Shaping a nanobody against ribosomal protein bS16

A surface that mixes nonpolar side chains, charged groups and exposed backbone sets a binder several tasks at once: it must cover the greasy parts, find partners for buried polar atoms and accommodate the charges. The site considered here, on the bacterial small ribosomal subunit protein bS16, posed this problem across two helices and the loop between them.

Target sequence: MLKIRLSRAGRKHIPFFHIVLTEHKQSAKHGYIKVLGFYNPITKELKFDEKDAASYIANGAQYSETLVKVLERSKK

Starting nanobody sequence: QLQLVESGGGLVQAGGSLRLSCTASGSADIMGWFRQGPGKEREFVAVILISLDVTYYVDSVKGRFTISRDNAKNTLYLQMNSLKSEDTAVYYCAASESLTSPWSYWGKGTRVTVSS

All structures and binding outcomes described here came from computation, and none was measured. In the starting complex, binder F44, V54 and Y56 lay against the first helix, and W103 hydrogen-bonded to its backbone. Binder L99, T100 and P102 met the loop and the start of the second helix, while L52 reached farther along that helix. Each variant was built from the best design so far, called the working design, and compared with it.

Variant 1. Changing V to R at position 54 and P to Y at position 102 gave a large predicted loss. Binder V54 had rested on target E50, and P102 on target Q62, but the variant could not be placed reliably. Both side chains had grown, so crowding was plausible, though neither mutation could be singled out.

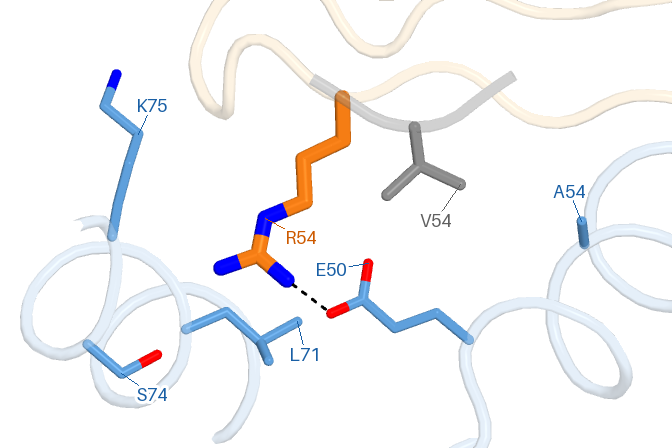
V to R at position 54, with the old side chain in gray, the new one in orange, and target E50, A54, L71, S74 and K75 in blue. Dashes in these pictures mark polar contacts in a single prediction; the description keeps to bonds found in a majority of the models.

Variant 2. Changing P to S at position 102 left the prediction essentially unchanged. Serine kept the contact with target Q62, suggesting that the proline ring was dispensable. Binder L49 and L52 gained contact with target Y63 without a net benefit, and the starting design was retained.

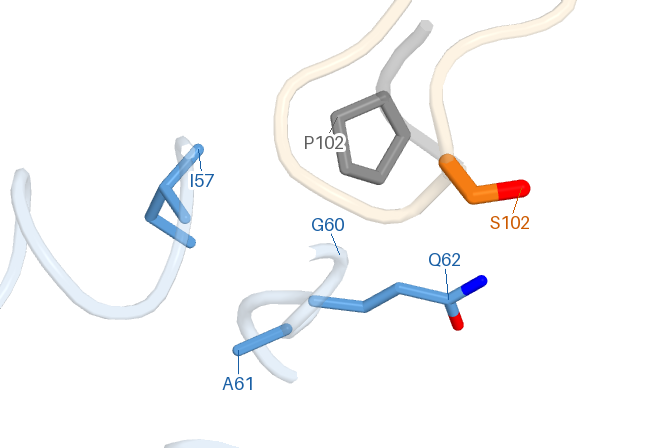
P to S at position 102, beside target I57, G60, A61 and Q62.

Variant 3. Together, I to L at position 30 and T to I at position 55 were favored by the calculation. Leucine settled against target I57, which isoleucine had only grazed, while position 55 gave up a marginal contact with target K51. Binder S51 also met target E72, and L52 met target Y63. Better nonpolar packing may have helped, but the credit could not be divided. Both mutations entered the working design.

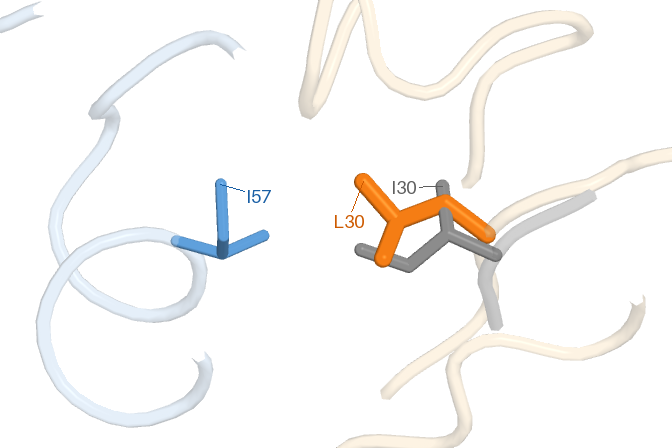
I to L at position 30, beside target I57.

Variant 4. Mutating W to N at position 103 was strongly disfavored by the calculation. Tryptophan had hydrogen-bonded to the backbone of target I57 and A58 while covering A58, and no dependable binding arrangement emerged without it. Asparagine can also donate hydrogen bonds, but probably lacked the reach and broad surface of the indole ring.

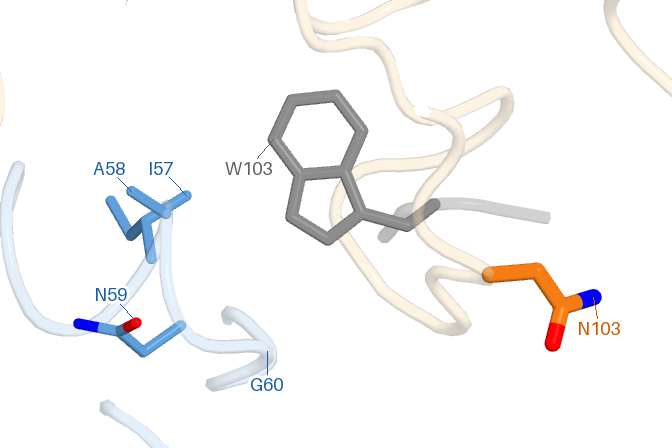
W to N at position 103, beside target I57, A58, N59 and G60.

Variant 5. The calculation was indifferent to changing S to R at position 51. Serine had hydrogen-bonded to target E72, whereas arginine formed salt bridges with target E65 and E72 and leaned on V68. The cost of immobilizing and partly dehydrating a long, charged side chain may have cancelled the benefit. Serine stayed.

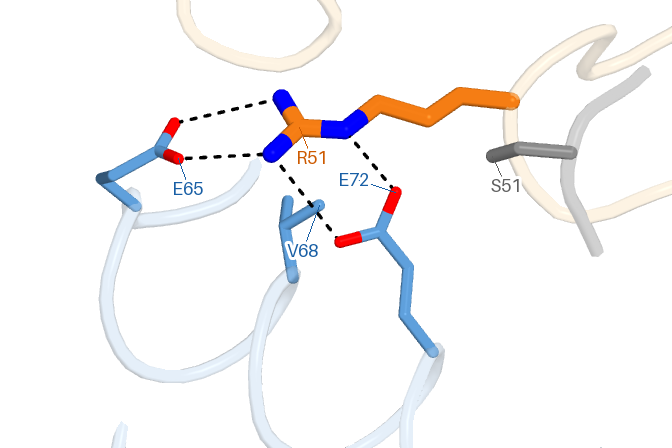
S to R at position 51, beside target E65, V68 and E72.

Variant 6. Changing P to F at position 102 produced a predicted loss. Proline had fitted against target G60, A61 and Q62, and phenylalanine exchanged the A61 contact for one with target M1. Since serine had been tolerated, this spot seemed to suit a compact residue.

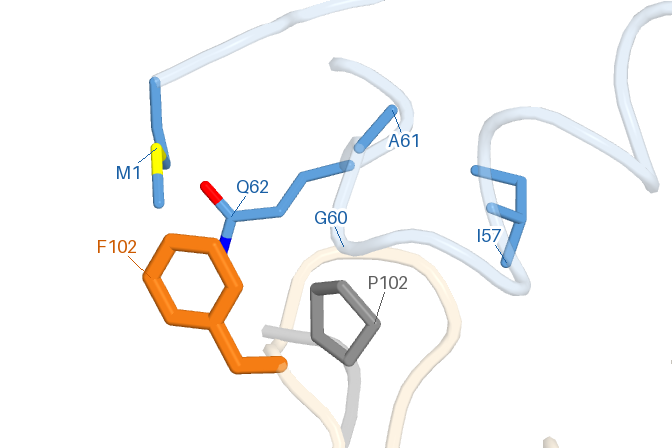
P to F at position 102, beside target M1, G60, A61 and Q62.

Variant 7. Mutating W to A at position 103 brought a large predicted loss. A methyl group could neither reproduce the hydrogen bonds to the backbone of target I57 and A58 nor cover much surface, and the modelled complex became uncertain.

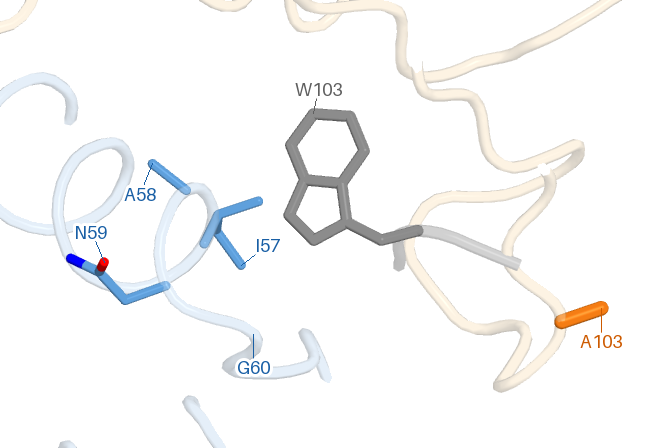
W to A at position 103, overlaid on the earlier design's pose beside target I57, A58, N59 and G60.

Variant 8. Changing L to Y at position 49 was heavily disfavored by the calculation. Leucine had lain against target Y63, and the variant had no convincing placement. Aromatic rings can stack well, but the larger, hydroxyl-bearing tyrosine presumably did not fit the available space.

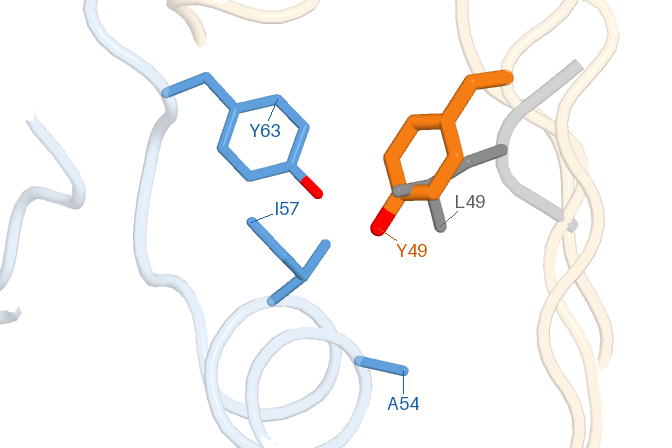
L to Y at position 49, beside target A54, I57 and Y63.

Variant 9. Combining L to I at position 30 with S to R at position 96 led to a predicted loss. Arginine hydrogen-bonded to the backbone of target I57 and A61, where serine had made no lasting contact, and binder L99 gained contact with I57. However, position 30 let go of target I57, and binder S51 lost its hydrogen bond to target E72. Binder D29 no longer sat near the like-charged E72, but this did not rescue the pair.

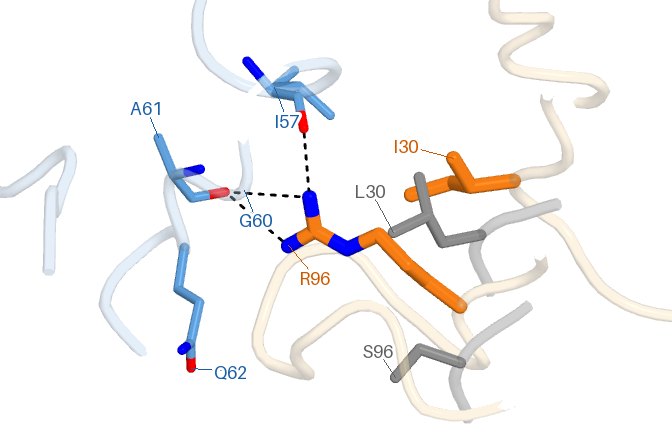
S to R at position 96 and L to I at position 30, beside target I57, G60, A61 and Q62.

Variant 10. For W to E at position 103, the predicted loss was large. No reliable complex was obtained. Charged glutamate cannot donate hydrogen bonds, and the backbone carbonyls of target I57 and A58 would likely repel it. With the asparagine and alanine results, this suggested a need for both a donor and a broad ring.

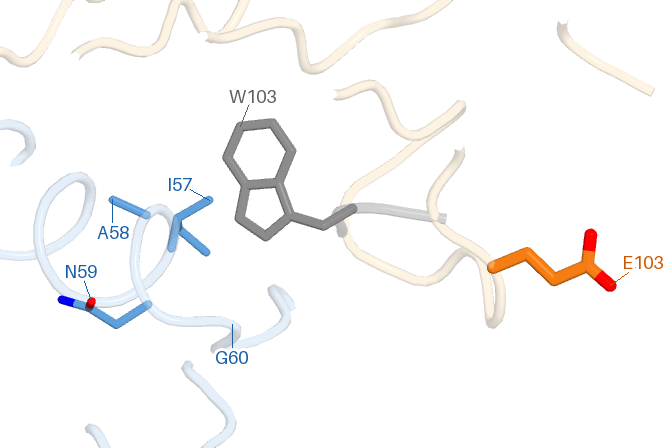
W to E at position 103, overlaid on the earlier design's pose beside target I57, A58, N59 and G60.

Variant 11. Pairing L to I at position 30 with P to S at position 102 was neutral in the calculation. Isoleucine only brushed target I57, serine kept target G60 and Q62 but not A61, and binder D29 was no longer close to target E72. This cast doubt on the importance of binder L30 and pointed toward arginine as the likelier problem in variant 9. Neither mutation was kept.

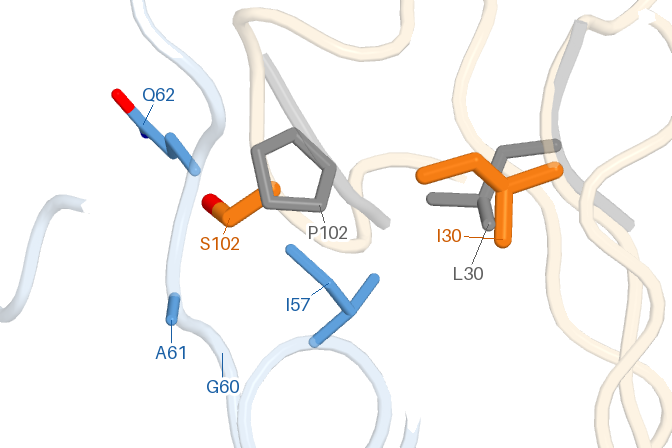
P to S at position 102 and L to I at position 30, beside target I57, G60, A61 and Q62.

Variant 12. Changing T to D at position 100 was disfavored by the calculation. Threonine had rested against target E65. Aspartate made a hydrogen bond to target Q62 through its backbone, but also put a negative charge beside E65, and that repulsion probably contributed to the loss.

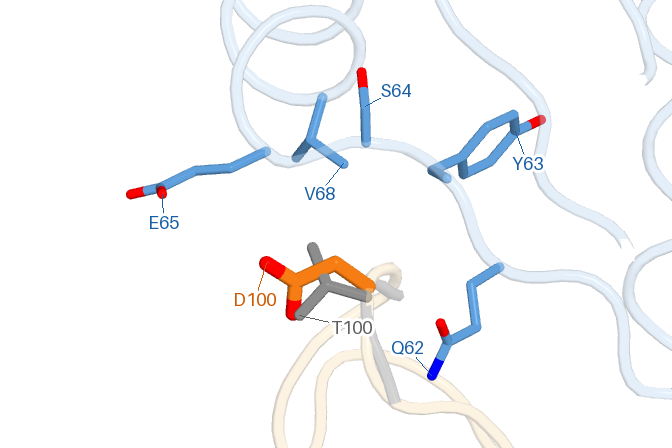
T to D at position 100, beside target Q62, Y63, S64 and E65.

Variant 13. Mutating Y to G at position 56 yielded a predicted gain. Tyrosine had covered target A54 and S55, while glycine scarcely reached A54. Elsewhere, binder F44 gained contact with target S55 and binder V47 with target A58, although L52 left target Y63. Removing the bulky ring may have let the neighboring nonpolar residues settle closer to the first helix. This variant became the working design.

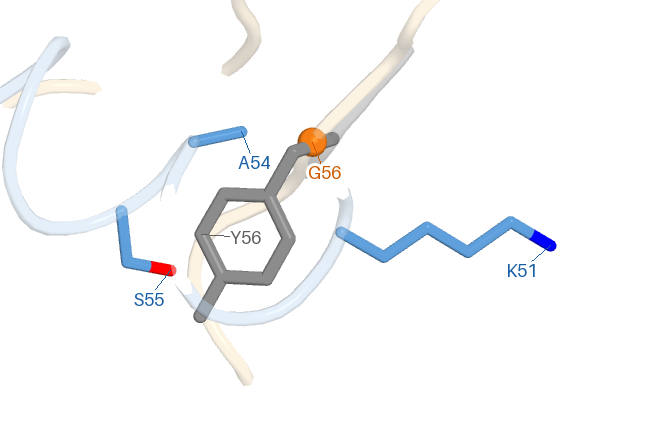
Y to G at position 56, beside target K51, A54 and S55.

Variant 14. Changing L to I at position 52 caused a large predicted loss. Leucine had nestled against target L71 and E72, with a backbone hydrogen bond to target K75. Isoleucine touched all of these and target Y63 as well, but lacked the hydrogen bond. Its branch next to the backbone may have disturbed the geometry that the bond required.

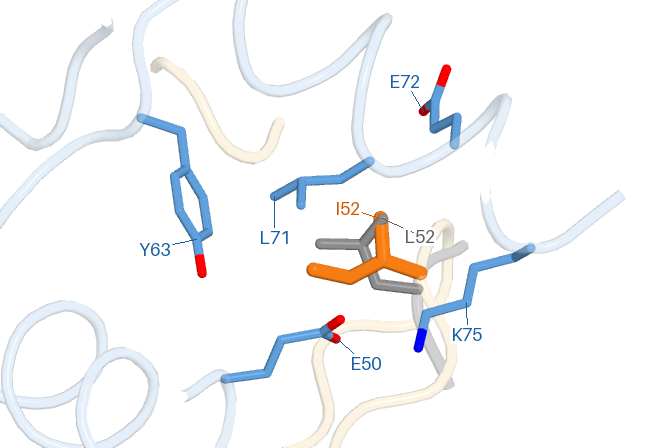
L to I at position 52, beside target Y63, L71, E72 and K75.

Variant 15. With T to L at position 100, the result was a predicted loss. Contact with target E65 persisted and binder L52 regained target Y63, but the backbone-to-backbone hydrogen bond between binder L99 and Y63 disappeared. The larger side chain may have nudged its neighbor out of alignment.

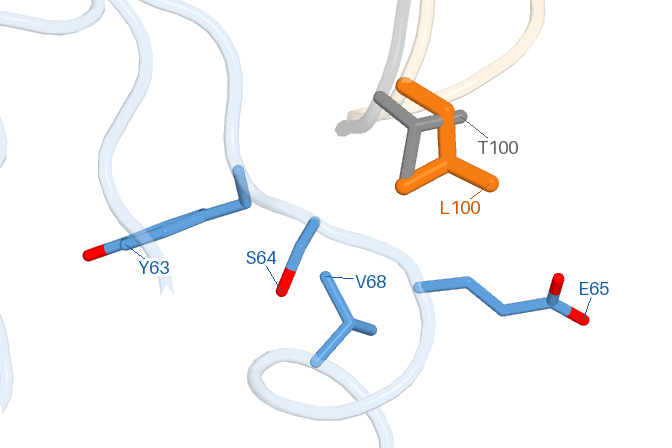
T to L at position 100, beside target Y63, S64, E65 and V68.

Variant 16. Changing S to R at position 101 was favored by the calculation. Both residues merely skimmed target Q62, so the contacts did not explain the gain. Arginine was carried into the working design.

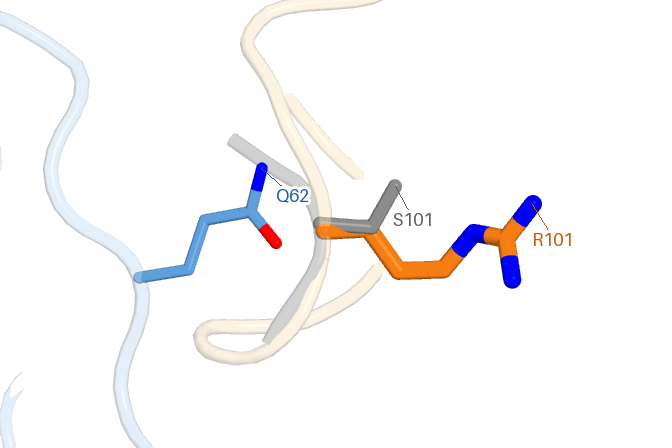
S to R at position 101, beside target Q62.

Variant 17. Together, V to Y at position 47 and R to W at position 101 gave a large predicted loss. Valine had sat against target A54 and A58, arginine had hardly touched target Q62, and the variant's placement was uncertain. Tyrosine might have crowded the first helix, but either mutation could have been responsible.

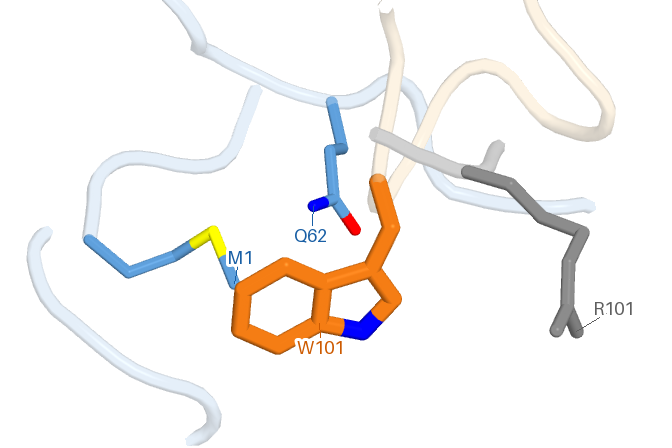
R to W at position 101, overlaid on the earlier design's pose beside target M1 and Q62.

Variant 18. Combining L to E at position 52 with T to D at position 100 was strongly disfavored by the calculation. Leucine had contacted target L71, E72 and K75, and threonine target Y63 and E65. No well-defined complex remained. Each new carboxylate would plausibly have faced a target glutamate, and the aspartate had already been disfavored alone, though their shares here were unknown.

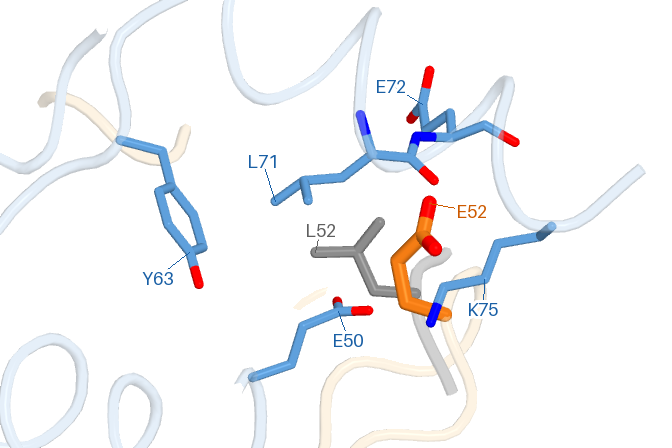
L to E at position 52, overlaid on the earlier design's pose beside target E50, L71, E72 and K75.

Variant 19. Mutating R to E at position 101 resulted in a large predicted loss. Glutamate, like arginine, made only glancing contact with target Q62, so direct contacts again offered no explanation. The order of arginine above serine, with glutamate far below arginine, was consistent with a charge effect but did not establish one.

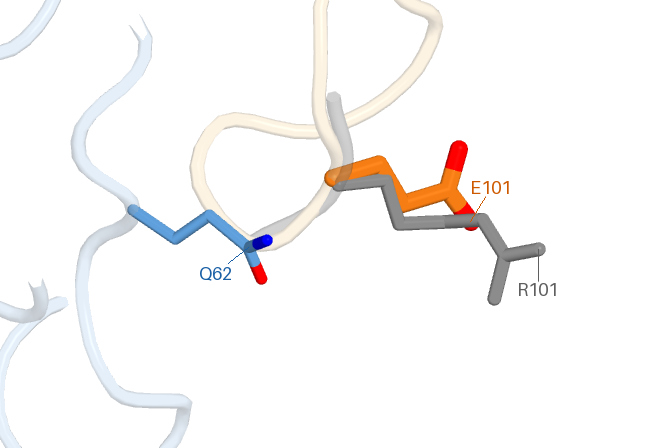
R to E at position 101, beside target Q62.

The best design overall was variant 16, which carried I to L at position 30, T to I at position 55, Y to G at position 56 and S to R at position 101. It showed a large predicted gain over the start, and its interface was modelled with confidence.

Final nanobody sequence: QLQLVESGGGLVQAGGSLRLSCTASGSADLMGWFRQGPGKEREFVAVILISLDVIGYVDSVKGRFTISRDNAKNTLYLQMNSLKSEDTAVYYCAASESLTRPWSYWGKGTRVTVSS

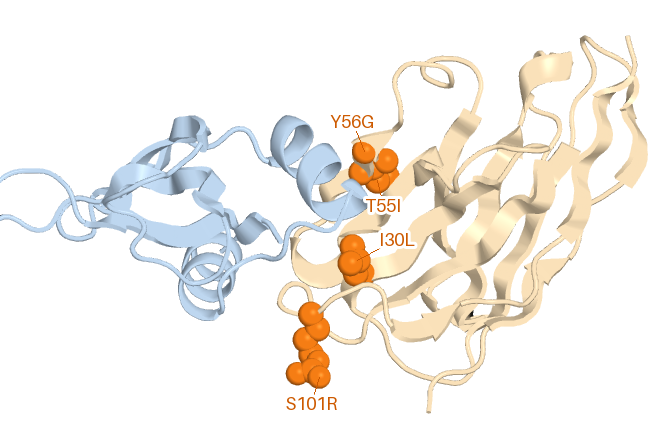
The whole final complex, with the target in pale blue, the binder in pale orange and side chains that differ from the start as orange spheres.

For this target, the predictions favored closely fitted nonpolar side chains supported by hydrogen bonds involving backbone. They called for tryptophan at binder position 103 to engage target I57 and A58, and leucine at 52 to lie on the second helix while keeping its bond to target K75. Binder L99 paired with the backbone of target Y63 and covered V68, though it was never varied. Small, neutral threonine was preferred at 100, beside target E65.

Along the first helix, the calculation favored glycine at binder position 56, with F44 and V47 providing the packing. It preferred arginine at 101 for reasons the contacts left open, and accepted proline or serine at 102 and serine or arginine at 51. Binder L30 and I55 were favored as a pair, with their separate roles unresolved. The predictions argued against replacing W103, against isoleucine at 52, against aromatic bulk at 49 or 102, and against negative charge at 100 or 101.